# Antibody Fv variants against an archaeal nucleotidyltransferase

The target is a putative nucleotidyltransferase from Archaea, or possibly one domain of it. The site covers its N-terminal loop and the following helix, a short helical region further along, and the C-terminal end.

Target sequence: MNASGSKISLADERRERAVEEFVKRATQRYGNRIRSVTLFGSVARGAAGEESEIDILVVIDEEDFRLRRKLIGLSFDILLETGGDLSVKVLSDRDFQARKTHSFLRNVLAEGAKLA

Starting Fv: VH: EVQLVQSGAEVKKPGSSVKVSCKASGGTFDLFVISWVRQAPGQGLEWMGAILILINTTNYAQKFQGRVTITADESTSTAYMELSSLRSEDTAVYYCARLHIIVLVFQYWGQGTLVTVSS VL: NFMLTQPHSVSESPGKTVTISCTRSSGSIGIHYVQWYQQRPGSAPTTVIYENSKRPSGVPDRFSGSIDSSSNSASLTISGLKTEDEADYYCQSSDSEFFYAVFGGGTKLTVL

The two are predicted to dock like this:
């Protein structure tokens, strides 16, 4: 049997699978409400090192407490199914536009990766 | 286990276009980021661009902007790279590769497609 | 956006140790992960180091990777050199454009 020379750590495989499932399910279920999904965190911290969780910013069209809870709850379902730990943050488009030049979102936009 | 299988070698004339295919098996294709990387004879690896298939979003290296088009067909699990206005310096092996979105490593590579541009 | 500079070639005897450098021209080497690939003639590249210093399963532990923030560089170190290690080696990294990738110019390793 030929082994893949590209088998990376199980933790990184779980994290990728978790992110993929989140984007898939969020866009399938709530796509008409979602303006963007951005991956950040590990790349924003700099120095070589291992990250325990992956941060995701979801921008939704307008503030909706129920949708916010559903998106966060999806991350818990995915943790149980994949073992990948996602930290999901949700902002309305209005809040995102108002704060995108502030330090936190400036860093997310400069160093993150938009996935949807 | 992801596998990427590319179309066969091509011989092209200057000024024409080439379209190389990359058929994926394994994994969930619509979630892939597929990149195209070329290597001229005796030269290094050169990133050309990538597509996030789920939302059909592309990013191209500036050198190829306007000449390269990367697309995907979810129904056949196949990504494509088309390079237009070919010149002799476009002679290279063209690879597709699947990017791991957390680590940003090219984890899986196609076998490569030799494109020869000659008059 | 940036360049990764590698020596064109390095050589060393079997059993010895070699280090291949990869210097980043702008932005911090420590912000974005560095990967290393081995390429033998006629074959696609394969990963020998990812996330600066991790080895995929199947890659011998004589391959190691490191980062040096003071020189803004990464290094691939191969100890106990074997003739099968003779290949081209490429570093790769990215910047804030998530899908954007840059390869170093490549290093030909000769094992004499």
């Amino acid at each position: 049997m030929n082994a893949s020379g590209s088998k990376i750590s199980l933790a990184d495989e779980r994290r990728e699978r978790a992110v993929e499932e989140f984007v898939k399910r969020a866009t399938q279920r709530y796509g008409n409400r979602i303006r963007s999904v951005t991956l950040f965190g590990s790349v924003a911290r700099g120095a070589a090192g291992e990250e325990s969780e992956i941060d995701i910013l979801v921008v939704i069209d307008e503030e909706d407490f129920r949708l916010r809870r559903k998106l966060i709850g999806l991350s818990f379902d995915i943790l149980l199914e994949t073992g990948g730990d996602l930290s999901v943050k949700v902002l309305s488009d209005r809040d995102f536009q108002a704060r995108k030049t502030h330090s936190f979102l400036r860093n997310v936009l400069a160093e993150g990766a938009k996935l949807a | 286990e992801v596998q990427l299988v590319q179309s066969g070698a091509e011989v092209k004339k200057p000024g024409s276009s080439v379209k190389v295919s990359c058929k994926a098996s394994g994994g969930t294709f619509d979630l892939f980021v597929i990149s195209w990387v070329r290597q001229a004879p005796g030269q290094g690896l050169e990133w050309m661009g990538a597509i996030l298939i789920l939302i059909n979003t592309t990013n191209y290296a500036q050198k190829f902007q306007g000449r390269v088009t990367i697309t995907a067909d979810e129904s056949t699990s196949t990504a494509y790279m088309e390079l237009s206005s070919l010149r002799s310096e476009d002679t290279a092996v063209y690879y597709c590769a699947r990017l791991h979105i957390i680590v940003l490593v090219f984890q899986y590579w196609g076998q490569g497609t030799l494109v020869t541009v000659s008059s | 956006n940036f360049m990764l500079t590698q020596p064109h070639s390095v050589s060393e005897s079997p059993g010895k140790t070699v280090t291949i450098s990869c210097t980043r021209s702008s932005g911090s080497i420590g912000i974005h992960y560095v990967q290393w690939y081995q390429q033998r003639p006629g074959s696609a590249p394969t990963t020998v180091i990812y996330e600066n210093s991790k080895r995929p399963s199947g890659v011998p532990d004589r391959f190691s990777g490191s980062i040096d923030s003071s020189s803004n560089s990464a290094s691939l170190t191969i100890s106990g050199l074997k003739t099968e290690d003779e290949a081209d080696y490429y570093c790769q990294s990215s910047d804030s454009e998530f899908f954007y990738a840059v390869f170093g110019g490549g290093t030909k390793l000769t094992v004499l």

All structures and binding outcomes here are predictions, with no experimental measurements behind them. Antibody residues carry H: or L: for the heavy or light chain, target residues have no prefix, and numbering is sequential along each chain.

At the start, CDR-H3 lies against the first helix, where H:Ile101 and H:Ile102 contact Glu16 and Val19, and H:Arg98 pairs with Glu16 and Glu20. CDR-H2 reaches Val23 and the C-terminal strand, while CDR-L2 holds the N-terminal loop. Each candidate is compared with the parent sequence, meaning the best design so far.

## Candidate 1: L:Y33I and L:E51I

These two isoleucines leave computed binding about the same. L:Ile33 in CDR-L1 meets Ala44 and Gly46, where tyrosine only grazed the target. L:Ile51 in CDR-L2 also touches Gly46 and removes a negative charge beside Asp12. Losing the hydrogen bond from H:His100 to the Asp12 backbone may offset these gains.

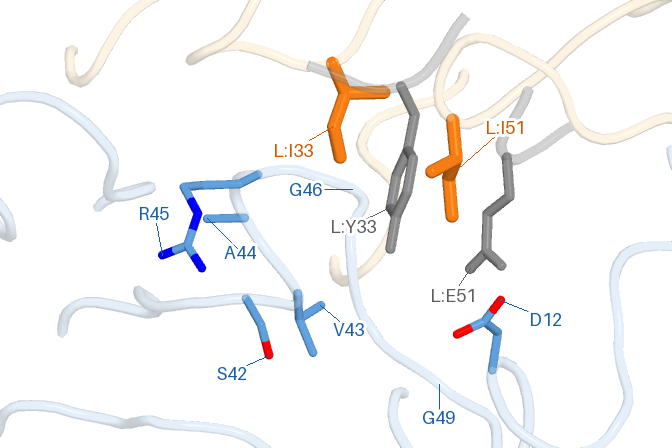
L:Y33I and L:E51I near Asp12, Ala44 and Gly46, with old side chains gray, new ones orange and target residues blue. Dashes in these pictures mark polar contacts in a single prediction; the description keeps to bonds found in a majority of the models.

## Candidate 2: H:L31K and L:I31S

Computed binding goes down with this pair. In CDR-H1, lysine gains a salt bridge to Glu21 but gives up leucine's packing against Lys24, and H:Leu52 leaves Leu115. L:Ser31, like the isoleucine it replaces, makes little contact. Lost nonpolar packing may be the cost, though neither mutation is tested alone.

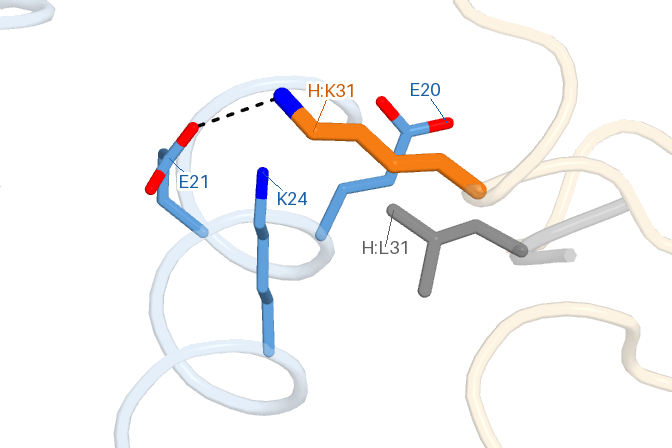
H:L31K beside Glu20, Glu21 and Lys24.

## Candidate 3: H:I55L and L:I31S

Pairing the same serine with H:I55L keeps computed binding level. The CDR-H2 leucine retains Ala116 and adds Thr27, while L:Ser31 stays peripheral. This suggests that the lysine was the likelier problem in candidate 2.

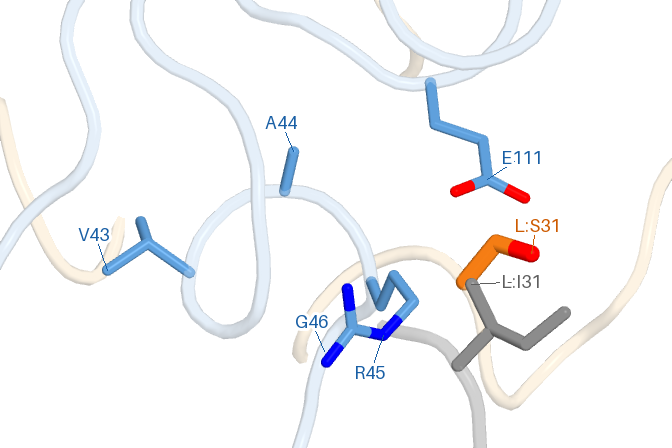
L:I31S near Ala44, Arg45, Gly46 and Glu111.

## Candidate 4: H:I55F and L:E51R

There is no real change in computed binding. Phenylalanine extends from Ala116 to Val23, Thr27 and Leu115. Arginine replaces a like-charge approach to Asp12 with a salt bridge, but L:Lys54 loses its own bridge there, so one pairing may simply displace another.

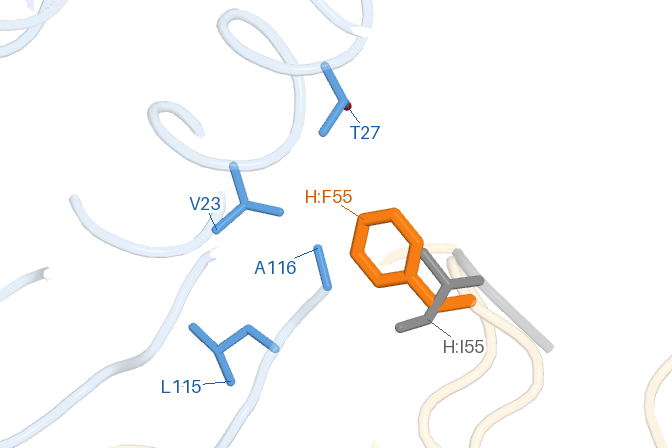
H:I55F among Val23, Thr27, Leu115 and Ala116.

## Candidate 5: H:L31R and H:I101L

Computed binding holds steady. H:Leu101 preserves the backbone hydrogen bond to Glu16 and adds packing with Glu20 and Leu115. H:Arg31 bridges to Glu21 but sits near Arg17 and Lys24, whose positive charges may cancel the benefit.

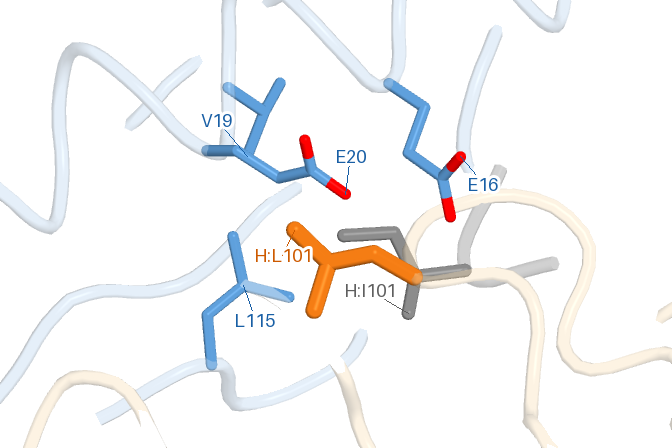
H:I101L with Glu16, Val19, Glu20 and Leu115.

## Candidate 6: L:E51D and L:F98R

This pair roughly matches the parent sequence in computed binding. Aspartate still puts a negative charge near Asp12. In CDR-L3, arginine reaches Ala44 and Ala113 where phenylalanine had no stable contact, but L:Ser96 loses its hydrogen bond to the Ala110 backbone.

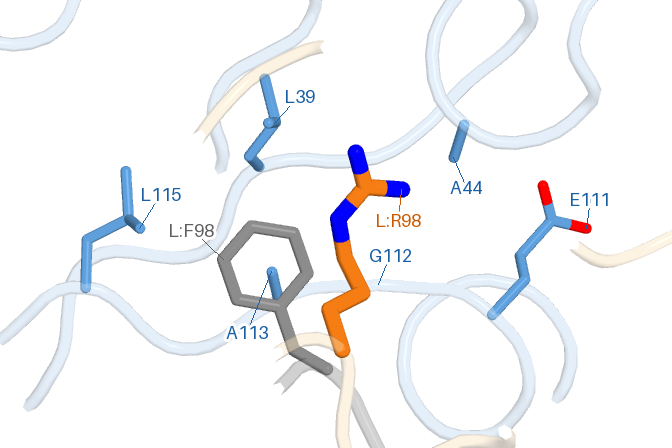
L:F98R near Ala44 and Ala113.

## Candidate 7: L:F98M and L:F99W

Replacing both CDR-L3 phenylalanines makes little difference to computed binding. L:Met98 finds no lasting partner. L:Trp99 rests on Ala113 and Leu115, where the smaller ring only brushed Lys114, while the bond from L:Ser96 to Ala110 is again lost.

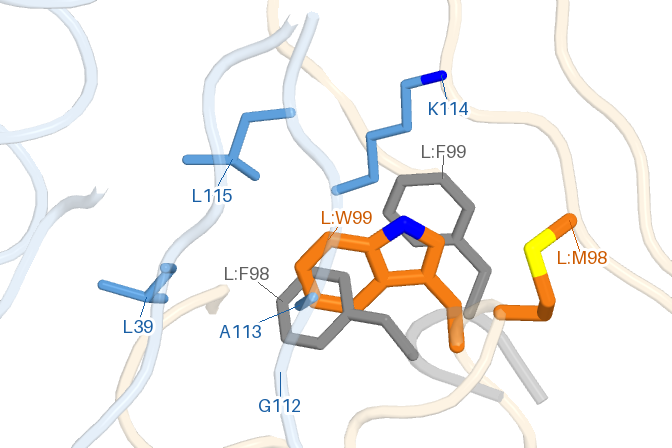
L:F98M and L:F99W by Ala113, Lys114 and Leu115.

## Candidate 8: L:E51Y and L:S57D

With these CDR-L2 mutations, computed binding stays about where it was. Tyrosine removes the charge beside Asp12 and contacts Val43. L:Asp57 keeps serine's hydrogen bond to Lys7, which joins two backbones and so needs no particular side chain.

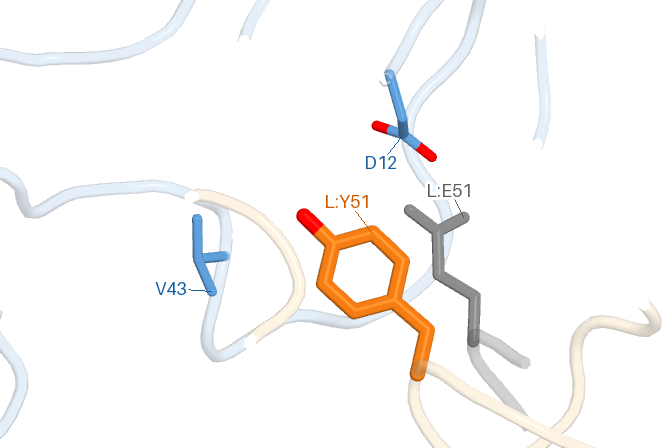
L:E51Y with Asp12 and Val43.

## Candidate 9: H:I101E and L:S57E

Two glutamates send computed binding sharply down. The complex cannot be modelled reliably, so the new contacts are unknown. H:I101E is the likelier cause, since it puts an acid where isoleucine covered Val19, close to Glu16 and Glu20, whereas candidate 8 tolerates an acid at L:57.

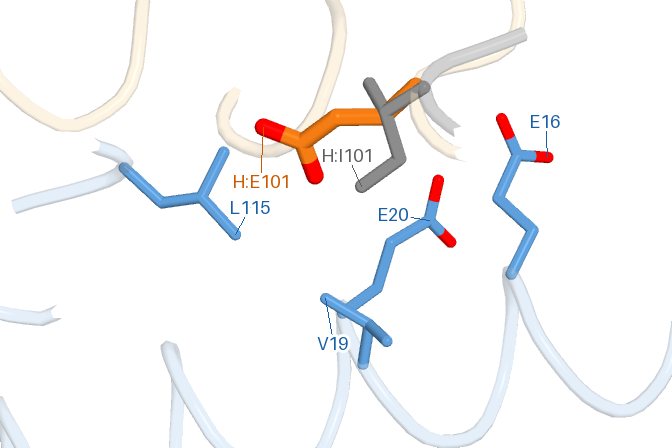
H:I101E laid onto the parent sequence's pose, near Glu16, Val19 and Glu20.

## Candidate 10: H:I55L and H:I102V

Computed binding goes up, and this becomes the parent sequence. H:Val102 keeps Arg15, Glu16 and Val19 but no longer reaches the target's Ile54, while H:Leu55 adds Thr27. Lys24 gains a salt bridge from H:Asp30 and packing from H:Leu54, although contacts with Leu115 and Ala110 are lost.

Because H:I55L brings no gain in candidate 3, the smaller valine may be what helps the heavy chain settle against the helix. It is not tested alone.

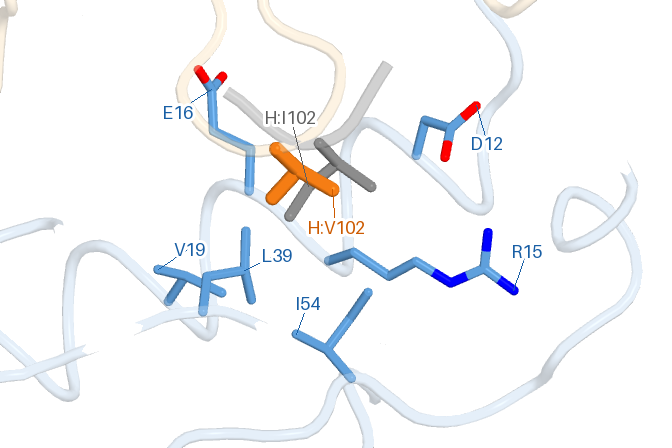
H:I102V beside the target's Arg15, Glu16, Val19 and Ile54.

## Candidate 11: H:L54K and H:L99Y

This combination takes computed binding a long way down. H:Lys54 keeps Val23 but loses Lys24, and H:Tyr99 only skims Glu16, as leucine did. The pose shifts, separating H:Asp30 and H:Leu31 from Lys24 too. Repulsion between the lysines is plausible, as is distortion of CDR-H3 by the bulkier tyrosine.

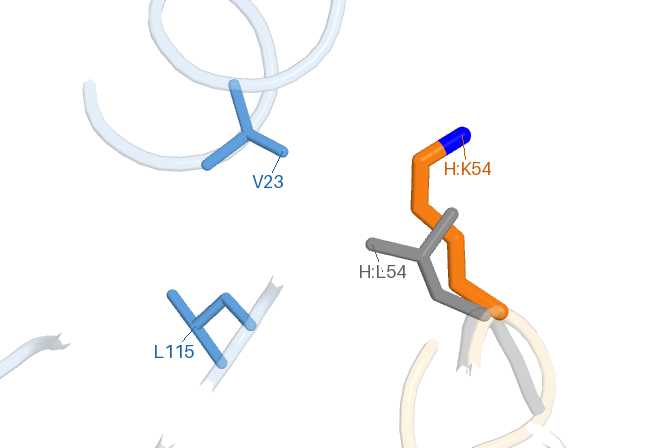
H:L54K near Val23 and Leu115, with the old binder laid onto the new pose.

## Candidate 12: L:S57T and L:S96G

Here computed binding rises, and both mutations carry forward. Threonine contacts Lys7 just as serine did. Glycine gives up a hydrogen bond to Leu109 but keeps the backbone bond to Lys114, and L:Phe98 moves from Leu115 to Lys114 and Ala116. Glycine's flexibility may help CDR-L3 fit the strand, though the contacts offer no clear explanation.

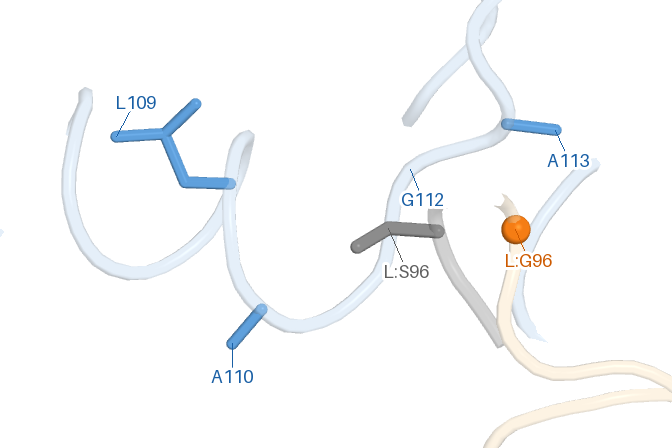
L:S96G near Leu109, Ala110, Gly112 and Ala113.

## Candidate 13: H:L52Y and L:Y33P

Computed binding goes up by a large margin, making this the new parent sequence. H:Tyr52 lies against Val23, whereas leucine hardly reached Leu115. L:Pro33 trades tyrosine's contacts with Val43 and Gly46 for packing on Arg45, and L:Glu97 gains a salt bridge to Lys114. Better cover of Val23 and a stiffer CDR-L1 could both contribute.

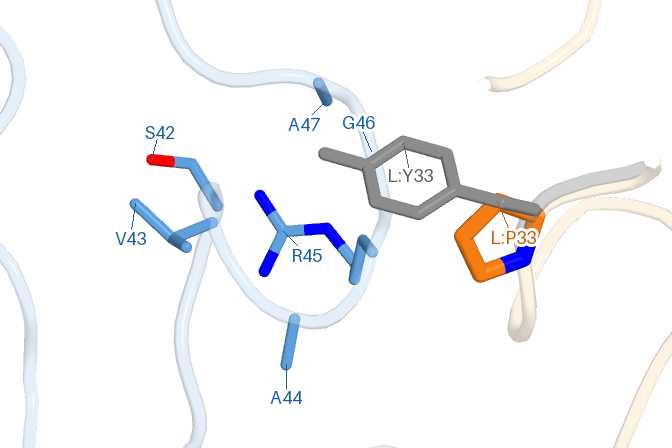
L:Y33P beside Val43, Arg45 and Gly46.

## Candidate 14: L:G96S and L:F98R

Restoring serine alongside an arginine leaves computed binding essentially unchanged, so neither is kept. L:Ser96 adds hydrogen bonds to the backbones of Leu109, Ala110 and Gly112. However, L:Arg98 puts positive charge near Lys114, where phenylalanine had packed, and the L:Glu97 salt bridge disappears. These effects may balance.

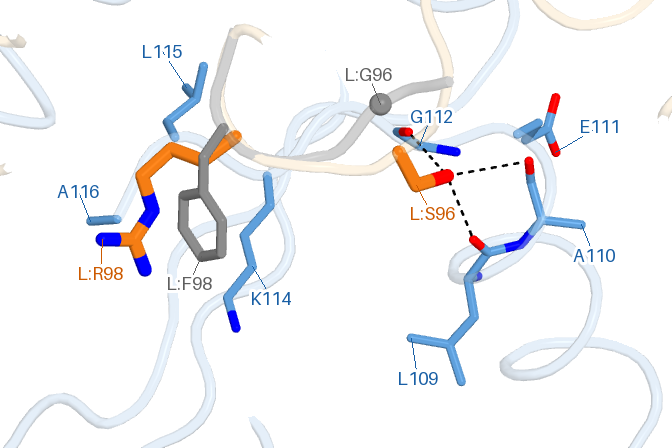
L:G96S and L:F98R along Leu109, Ala110, Gly112 and Lys114.

## Candidate 15: L:I31S and L:F98R

Again, computed binding is flat. Serine keeps isoleucine's contact with Glu111, while arginine loses phenylalanine's packing on Lys114 and Ala116. The L:Glu97 bridge also goes, suggesting that it is dispensable.

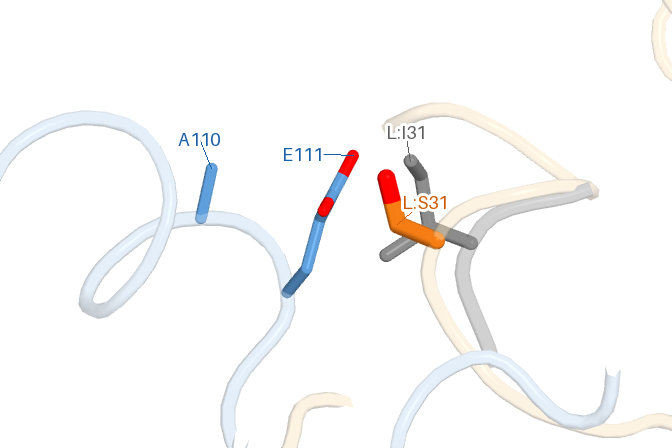
L:I31S next to Ala110 and Glu111.

## Candidate 16: H:I101Y and H:Y108Q

A steep drop in computed binding follows these CDR-H3 mutations. H:Tyr101 keeps isoleucine's contacts and adds Val23 and Leu115, but H:Gln108 loses the packing on Gly5. The H:His100 bond to Asp12 and the L:Glu97 bridge also vanish. The new ring may crowd the helix, or H:Tyr108 may have supported the loop.

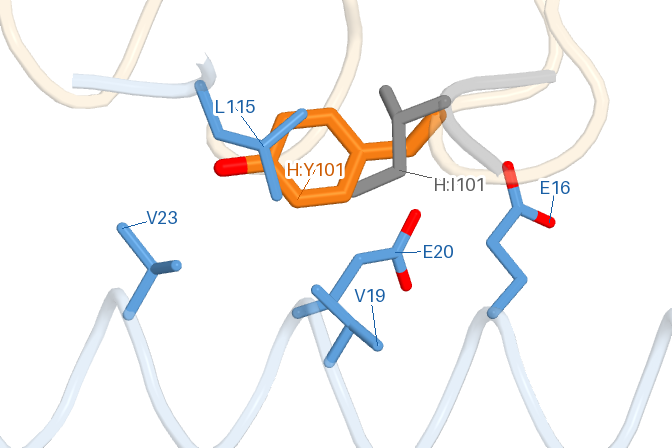
H:I101Y against Glu16, Val19, Glu20, Val23 and Leu115.

## Candidate 17: H:Y52L and H:V102M

Computed binding goes far down. Returning to H:Leu52 gives up that position's contact with Val23, while methionine reaches beyond valine's partners to Leu39 and Val43. H:His100 switches its hydrogen bond from Asp12 to Glu16, and L:Pro33 leaves Arg45. Either the missing ring or the longer side chain could be responsible.

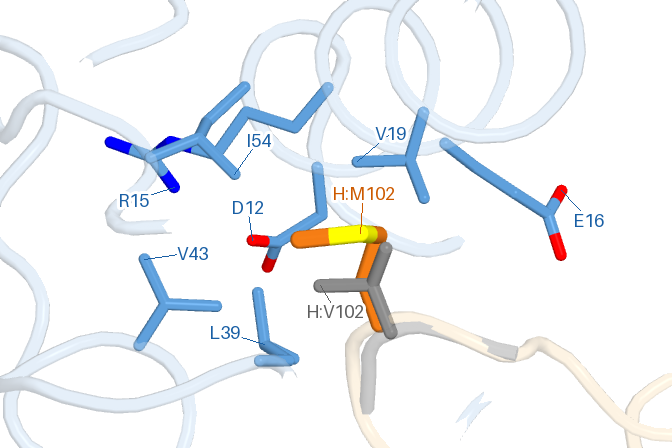
H:V102M among Arg15, Glu16, Val19, Leu39 and Val43.

## The resulting design and what the target favors

Candidate 13 is the best overall, with computed binding far above the start and a confidently predicted interface. It carries H:L52Y, H:I55L, H:I102V, L:Y33P, L:S57T and L:S96G.

Final Fv: VH: EVQLVQSGAEVKKPGSSVKVSCKASGGTFDLFVISWVRQAPGQGLEWMGAIYILLNTTNYAQKFQGRVTITADESTSTAYMELSSLRSEDTAVYYCARLHIVVLVFQYWGQGTLVTVSS VL: NFMLTQPHSVSESPGKTVTISCTRSSGSIGIHPVQWYQQRPGSAPTTVIYENSKRPTGVPDRFSGSIDSSSNSASLTISGLKTEDEADYYCQSSDGEFFYAVFGGGTKLTVL

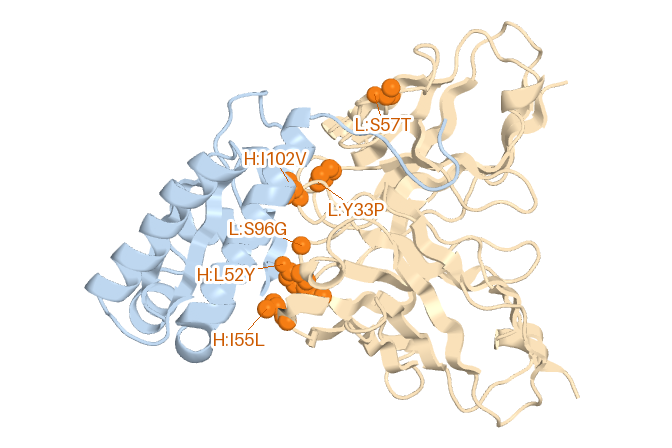
The final complex, with the target pale blue, the binder pale orange and side chains that differ from the start as orange spheres.

The predictions favor modest aliphatic side chains against Glu16 and Val19: isoleucine or leucine at H:101, and valine at H:102. Polar contacts surround them, from H:Arg98 to Glu16, H:His100 to Asp12, and H:Gln107 to Ser6 and Glu13. Further along the helix, tyrosine at H:52 and leucines at H:31, H:54 and H:55 cover Val23, Lys24 and Thr27, while H:Asp30 pairs with Lys24.

On the light chain, the favored design has proline at L:33 against Arg45, and small residues at L:57 and L:96 making backbone hydrogen bonds to Lys7 and Lys114. L:51 and L:98 tolerate varied chemistry.

The predictions argue against an acid or large ring at H:101, a long side chain at H:102, and lysine near Lys24, although each warning comes from paired mutations. Extra contacts alone often leave computed binding unchanged, so the modelled preference is for side chains that fit the helix while preserving the interactions around them.